# Minibinder mutations against cytochrome c

The target was cytochrome c from Pseudomonadota.

Target sequence: MLKSSLTLIGAAVLAAATLSPAHAAVDADAAKALFKDNECSKCHDVKLAKKGPALKKVAAKYKGKPDAQAKVIEQFNKGGKVKTSDGKEVDHKLLDNKDPAVQKNLADWILSAK

Starting binder sequence: QSAFERYMEEAYGIYENPELRRLSYEERIRRLERLRRRVRRDEELSPAQRERVREQIDDVIDVLREEQRAQQ

The predicted pose of the binder on its target:
Amino acid sequence: MLKSSLTLIGAAVLAAATLSPAHAAVDADAAKALFKDNECSKCHDVKLAKKGPALKKVAAKYKGKPDAQAKVIEQFNKGGKVKTSDGKEVDHKLLDNKDPAVQKNLADWILSAK
Amino acid sequence: QSAFERYMEEAYGIYENPELRRLSYEERIRRLERLRRRVRRDEELSPAQRERVREQIDDVIDVLREEQRAQQ
């Protein structure tokens, strides 16, 4: 009788341990679409500066920093004044999508830029 | 649009503009080298602006050379 109870507990533990394949993988297509739809590409390119810095330079700035994702997400939601590459002050655009999982995916994609 | 903005966009365009992407890597790099000479002589740019545009031009050349090497 105890064998059946242990088997059920073990199966439940195993089922809880079978995490979805969504672990750690960045959905680059979703990130790129959101980046374009929120007009981020008007000021940012992956490899080269435009009015804003290249994404690879943003990623390099945060390399090895444990708060990198949070800092990028903070920029999506806080806005504020920034200087463009020509020295003009503009309001940084906010991200329309407030879903934390969507914002995390975009931040991770930005931080993966090389 | 300021002279600084035009130069920054011209440098970026040599990398990204569909018509210019038809050119060889060597021709696009030659265009960037000519642009660097124009920028160096342009008295409308402040020294800080000139340095920033030069940096952009060099970054575009580096990206083009990286892509060229990746195809060989």
């Amino acid at each position: 009788m105890l064998k059946s109870s242990l088997t059920l507990i073990g199966a439940a533990v195993l089922a809880a341990a079978t995490l979805s394949p969504a672990h750690a993988a960045v959905d680059a297509d979703a990130a790129k679409a959101l980046f374009k739809d929120n007009e981020c590409s008007k000021c940012h390119d992956v490899k080269l500066a435009k009015k804003g810095p290249a994404l690879k330079k943003v990623a390099a700035k945060y390399k090895g920093k444990p708060d990198a994702q949070a800092k990028v997400i903070e920029q999506f939601n806080k806005g504020g004044k920034v200087k463009t590459s020509d020295g003009k002050e503009v309001d940084h655009k906010l991200l329309d999508n407030k879903d934390p999982a969507v914002q995390k995916n975009l931040a991770d994609w930005i931080l993966s830029a090389k | 649009q300021s002279a600084f903005e035009r130069y920054m966009e011209e440098a970026y365009g040599i990398y990204e503009n569909p018509e210019l992407r038809r050119l060889s890597y060597e021709e696009r790099i030659r265009r960037l080298e000519r642009l660097r000479r124009r920028v160096r002589r342009d008295e409308e740019l402040s020294p800080a602006q000139r340095e920033r545009v030069r940096e952009q031009i060099d970054d575009v050349i580096d990206v083009l050379r990286e892509e060229q090497r990746a195809q060989q």

All structures and binding outcomes here were predicted by computation, and none was measured.

## Design 1: tyrosine 15 to aspartate, valine 60 to methionine

With these two mutations, the modelled interface deteriorated sharply from the starting design. The binder's Tyr15 (helix 1) and Val60 (helix 4) had both rested against target Leu48, and the mutant could not be placed reliably. Disrupted hydrophobic packing was a plausible cause, though neither mutation was tested alone.

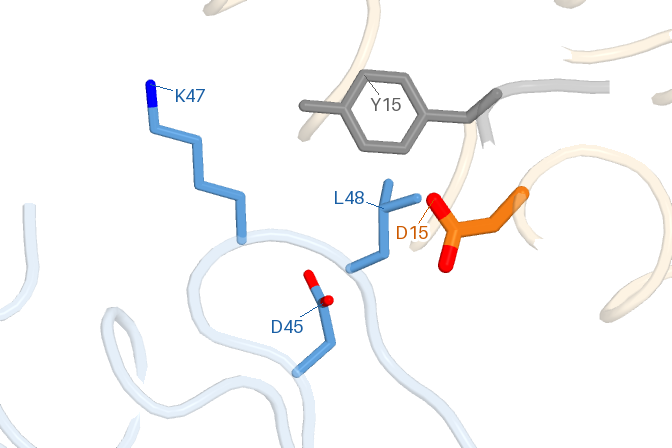
Tyrosine 15 (gray) to aspartate (orange), with target Asp45, Lys47 and Leu48 in blue. In every panel, a dashed line is a polar contact in that particular model; the text follows the consensus of the predictions, so the two can differ.

## Design 2: methionine 8 to leucine, glutamine 56 to tryptophan

The modelled interface deteriorated with this pair. Binder Met8 had only grazed target Ser85, while Gln56 had hydrogen-bonded to the backbone of target Ala49. Bulky tryptophan may have broken that bond, but the binding mode was uncertain and leucine could also have contributed.

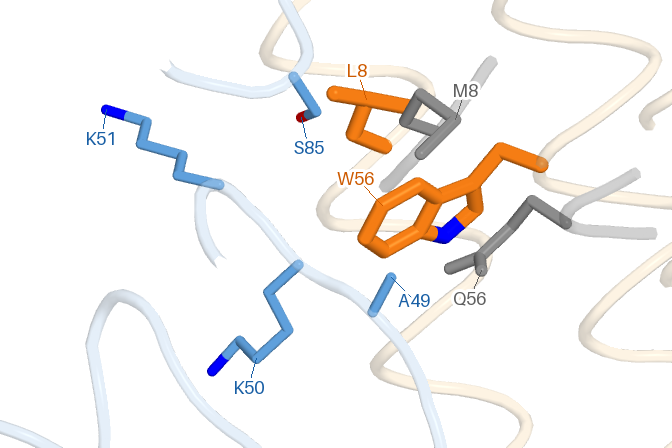
Glutamine 56 to tryptophan and methionine 8 to leucine, with target Ala49, Lys50 and Ser85.

## Design 3: phenylalanine 4 to tryptophan

Tryptophan here made the modelled interface deteriorate. Phe4, in binder helix 1, had lain against the target's Ser85 and Asp86. The larger ring may have fitted that loop poorly, although no dependable arrangement emerged to show it.

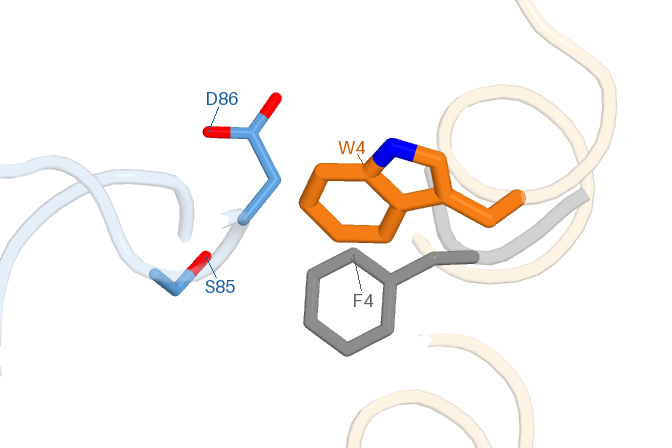
Phenylalanine 4 to tryptophan, with target Ser85 and Asp86.

## Design 4: glutamate 55 to glutamine

This mutation left the modelled interface essentially unchanged, and the starting design remained the current lead. Neither side chain made a persistent target contact, which probably explained why the charge was dispensable.

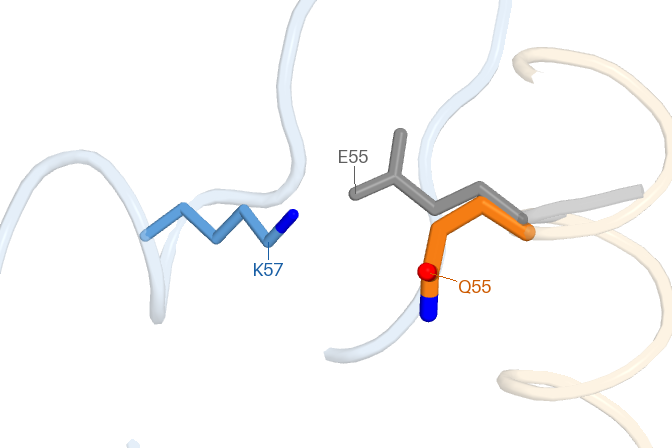
Glutamate 55 to glutamine, with target Lys57.

## Design 5: glutamate 16 to tyrosine, alanine 48 to glutamine

The modelled interface improved, and both mutations entered the current lead. Binder Glu16 had lacked a stable partner, whereas Tyr16 hydrogen-bonded to target Asp45 and packed against it and Leu48. Tyrosine seemed suited to this mixed patch, offering a hydroxyl to the carboxylate and a ring to the leucine. Binder position 48 made no lasting contact before or after, but its contribution was not isolated. Binder Val63 lost contact with target Leu48.

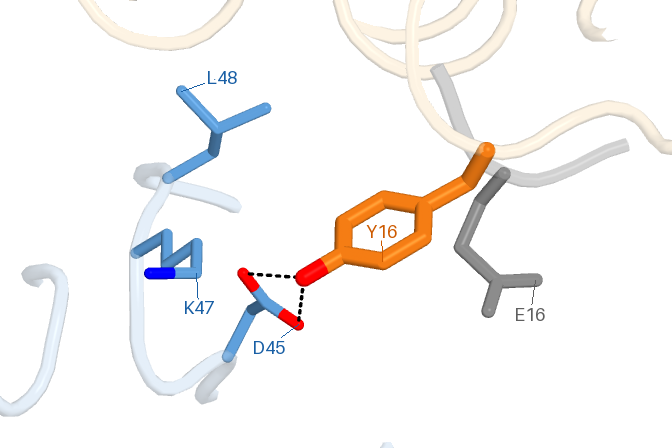
Glutamate 16 to tyrosine, with target Asp45, Lys47 and Leu48.

## Design 6: glutamine 56 to asparagine

With the shorter amide, the modelled interface deteriorated. Gln56 had packed against target Ala49 and hydrogen-bonded to its backbone, but asparagine only brushed it, apparently lacking the reach. A new salt bridge between binder Glu66 and target Lys56 did not compensate.

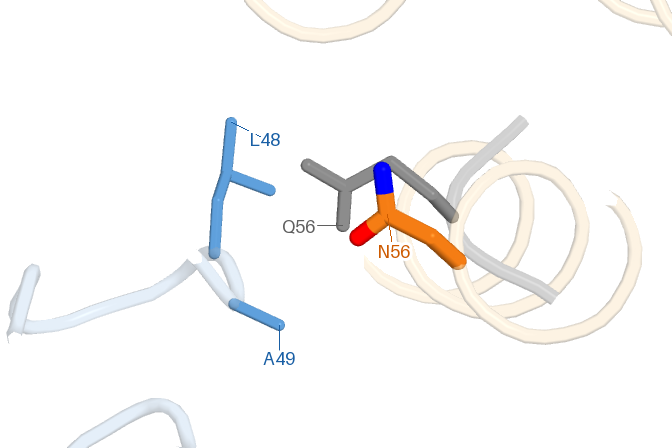
Glutamine 56 to asparagine, with target Leu48 and Ala49.

## Design 7: arginine 52 to asparagine

The modelled interface held about level, and the mutation was not kept. Asparagine preserved arginine's hydrogen bond to the backbone of target Ser85 but lost the packing there, suggesting that arginine's length and charge added little.

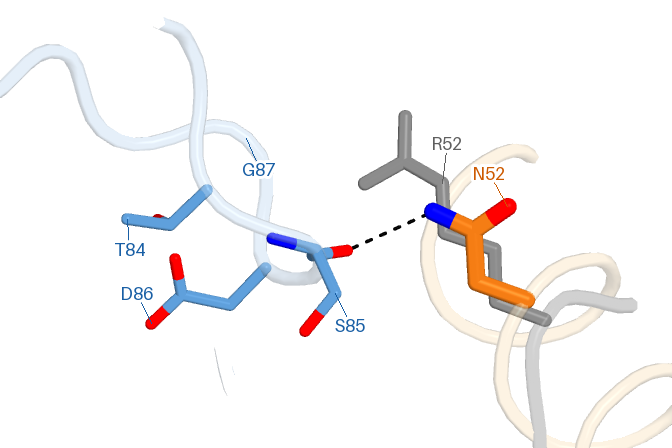
Arginine 52 to asparagine, with target Thr84 through Gly87.

## Design 8: arginine 52 to glutamine, aspartate 59 to glutamate

Together, these mutations made the modelled interface deteriorate severely. Binder Gln52 lost the hydrogen bond to target Ser85 and scarcely reached it. Binder Asp59 had formed a salt bridge with target Lys57, whereas the longer Glu59 paired with Lys56 and leaned on Leu48. Either the lost bond or the switch of lysines could have been responsible.

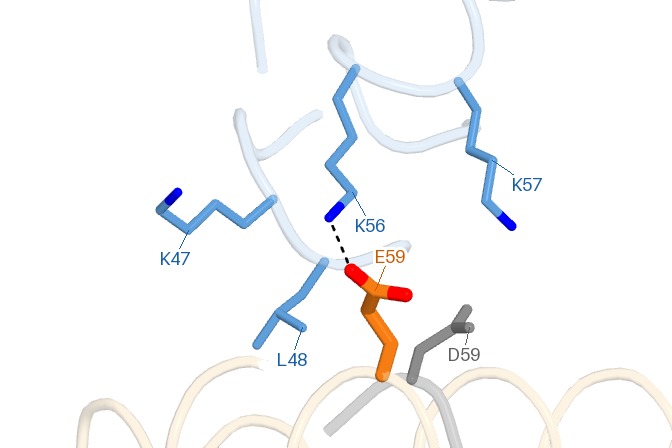
Aspartate 59 to glutamate, with target Leu48, Lys56 and Lys57.

## Design 9: aspartate 59 to glutamate, glutamate 66 to asparagine

The modelled interface deteriorated steeply with this combination, and the binder's placement became uncertain. Its Glu66 had only skimmed target Lys56, while its Asp59 had paired with target Lys57. Glu59, shared with design 8, was the likelier culprit, though it was never tested alone.

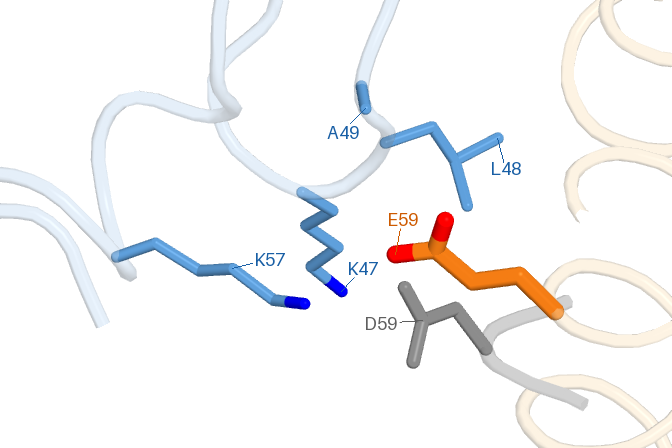
Aspartate 59 to glutamate, with target Lys47, Leu48 and Lys57.

## Design 10: glutamine 56 to isoleucine

Isoleucine caused the modelled interface to deteriorate greatly. No trustworthy complex was predicted, but this branched, nonpolar side chain could not have supplied glutamine's hydrogen bond to the backbone of target Ala49.

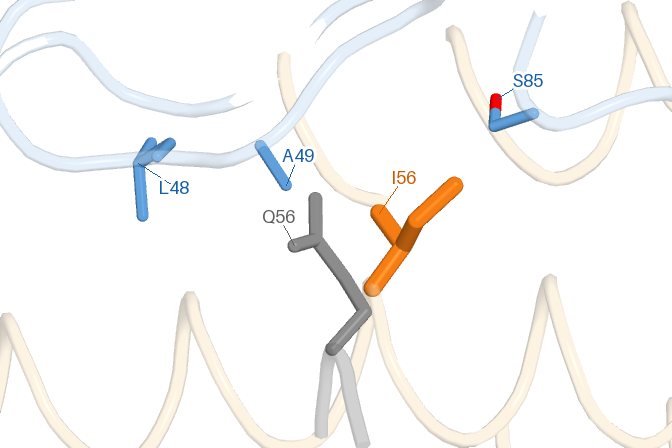
Glutamine 56 to isoleucine, with target Leu48, Ala49 and Ser85.

## Design 11: aspartate 59 to serine

With serine, the modelled interface deteriorated sharply. The binder could not be docked with confidence, plausibly because it had lost the negative charge that paired with target Lys57.

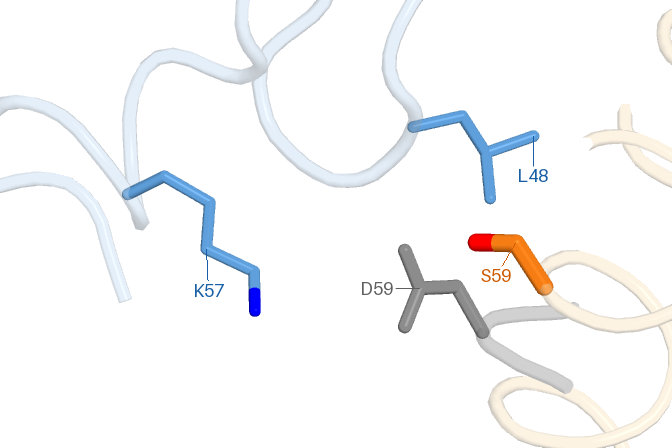
Aspartate 59 to serine, with target Leu48 and Lys57.

## Design 12: arginine 52 to valine

Valine improved the modelled interface and joined Tyr16 and Gln48 in the current lead. It gave up arginine's hydrogen bond and touched target Ser85 only lightly, while binder Glu66 gained a salt bridge with target Lys56. That bridge had also appeared in design 6, so the contacts did not fully explain the gain.

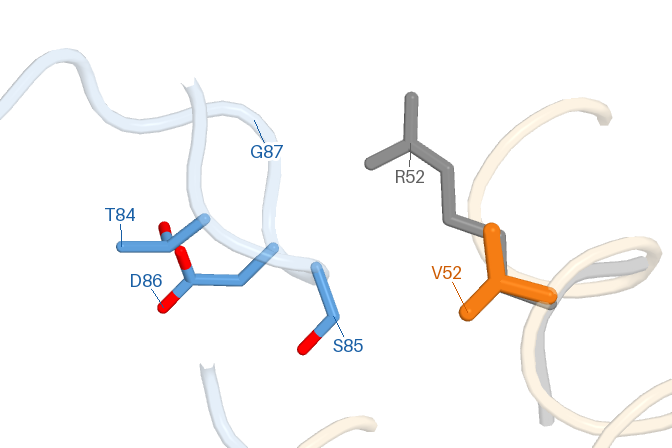
Arginine 52 to valine, with target Thr84 through Gly87.

## Design 13: phenylalanine 4 to isoleucine, methionine 8 to valine

The modelled interface deteriorated heavily with this pair, leaving no well-defined binding mode. Binder Phe4 had covered target Ser85 and Asp86, with binder Met8 just reaching Ser85. Losing the ring may have mattered, as may putting two beta-branched residues into a helix.

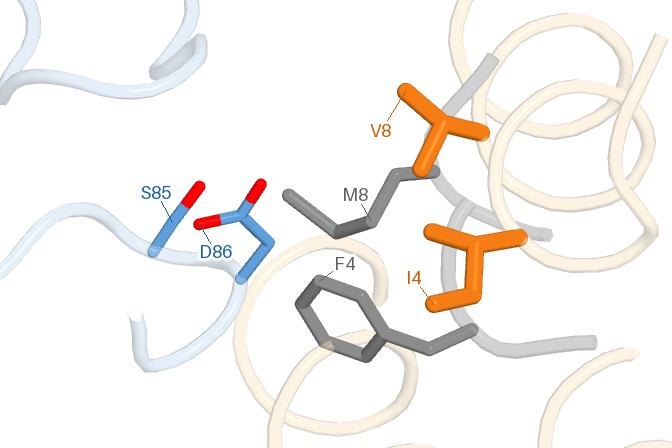
Phenylalanine 4 to isoleucine and methionine 8 to valine, with target Ser85 and Asp86.

## Design 14: valine 52 to glutamine

Glutamine made the modelled interface deteriorate. Both side chains merely grazed target Ser85, so the local contacts offered no explanation. Elsewhere, binder Tyr15 stopped packing against target Lys47 and binder Glu66 lost its bridge to target Lys56, while binder Glu5 and Gln56 gained packing against target Asp86 and Ala49, respectively.

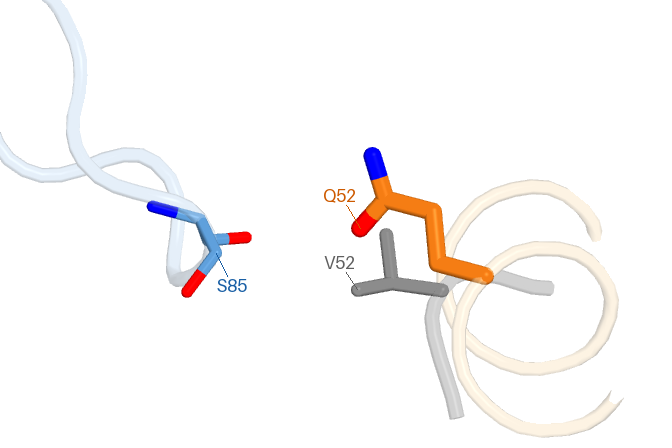
Valine 52 to glutamine, with target Ser85.

## Design 15: aspartate 59 to methionine

The modelled interface deteriorated drastically with methionine, and the binder's position was unresolved. Like serine, methionine could not form the salt bridge with target Lys57, and its added hydrophobic surface was apparently no substitute.

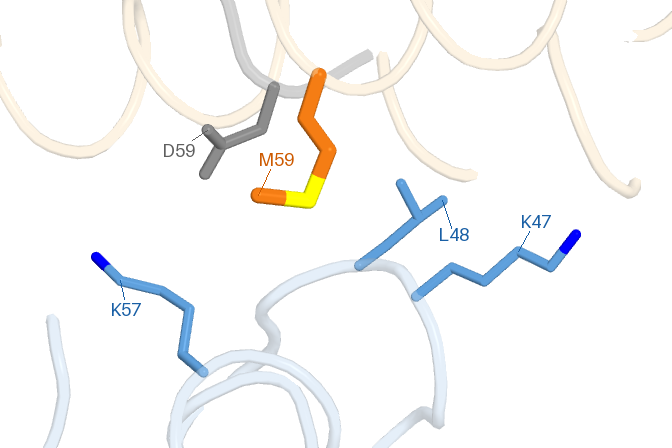
Aspartate 59 to methionine, with target Lys47, Leu48 and Lys57.

## Design 16: valine 63 to leucine

With leucine, the modelled interface improved, and this design became the current lead. Val63 had packed against target Lys47 alone, whereas the longer Leu63 also reached Leu48, probably burying more nonpolar surface. Binder Gln49 gained a hydrogen bond to target Asp86, and binder Gln56 settled against target Ala49. Binder Glu5 no longer sat near the like-charged Asp86, although binder Glu66 lost its bridge to target Lys56.

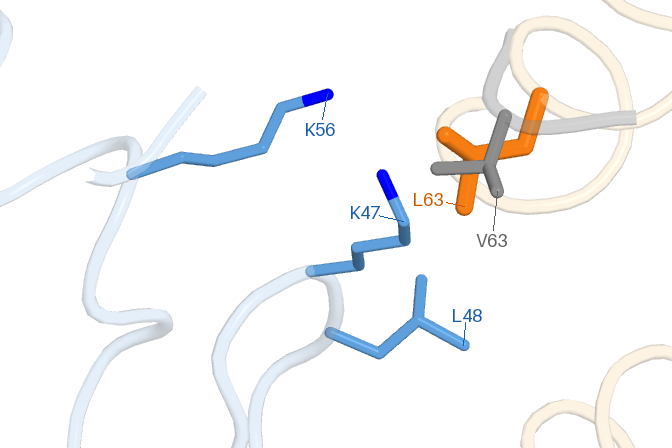
Valine 63 to leucine, with target Lys47, Leu48 and Lys56.

## Design 17: phenylalanine 4 to tyrosine

The added hydroxyl made the modelled interface deteriorate. Tyrosine stayed against target Asp86 but lost Ser85, suggesting that the ring sat differently. New packing by binder Met8, Val52 and Gln56, against target Ala49, Ser85 and Leu48 respectively, did not make up the difference.

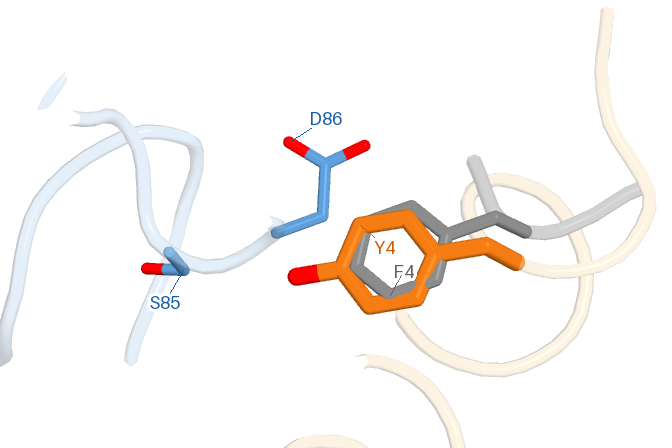
Phenylalanine 4 to tyrosine, with target Ser85 and Asp86.

## Design 18: glutamine 56 to leucine

The modelled interface deteriorated severely with leucine. It packed against target Leu48 but gave up glutamine's packing and backbone hydrogen bond at Ala49. As with the other replacements, this suggested that the position needed both glutamine's reach and its amide.

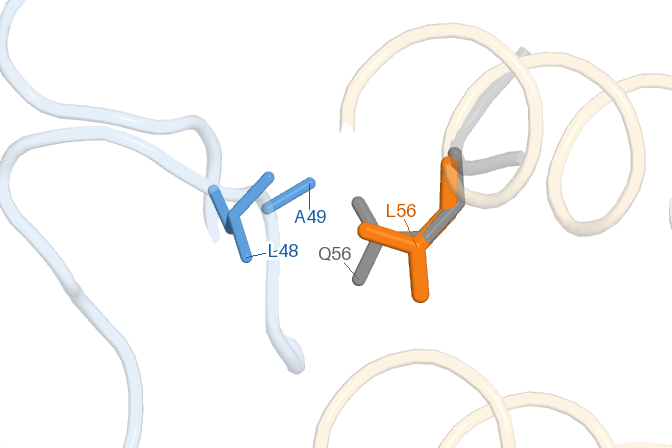
Glutamine 56 to leucine, with target Leu48 and Ala49.

## The mutations carried forward

Design 16 was the best overall, with a confidently modelled interface that had improved greatly over the start. It carried glutamate 16 to tyrosine, alanine 48 to glutamine, arginine 52 to valine and valine 63 to leucine.

Final binder sequence: QSAFERYMEEAYGIYYNPELRRLSYEERIRRLERLRRRVRRDEELSPQQREVVREQIDDVIDLLREEQRAQQ

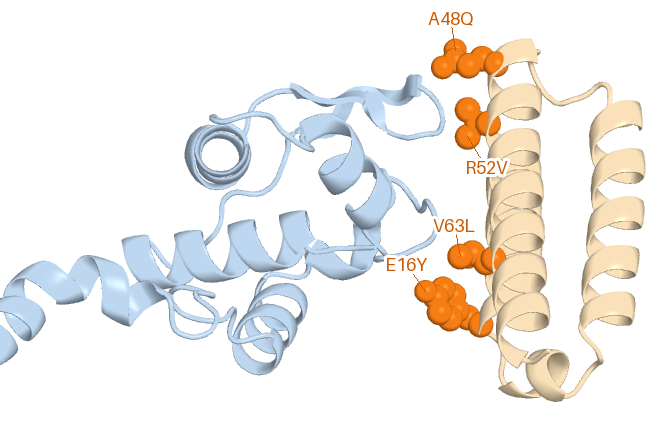
The final complex, with the target pale blue, the binder pale orange and the side chains that differ from the start as orange spheres.

## What the predictions favored

The predictions favored aromatic and aliphatic side chains around target Leu48, supplied by binder Tyr12, Tyr15, Tyr16, Val60 and Leu63. Of these, Tyr12 and Tyr16 also hydrogen-bonded to target Asp45, while Tyr15 and Leu63 covered target Lys47.

Two polar binder residues appeared especially important: Gln56, reaching the backbone of target Ala49, and Asp59, pairing with target Lys57. Binder Glu55 also bridged to that lysine in the final model, although its charge had been dispensable earlier. At the target's Ser85–Asp86 loop, phenylalanine did best at binder position 4 and valine at 52, with binder Gln49 adding a hydrogen bond.

The predictions argued against shortening Gln56 or making it hydrophobic, removing the charge of Asp59, and enlarging the Phe4 side chain. Lengthening Asp59 and replacing Tyr15 and Val60 also looked unfavorable, on the evidence of paired mutations only.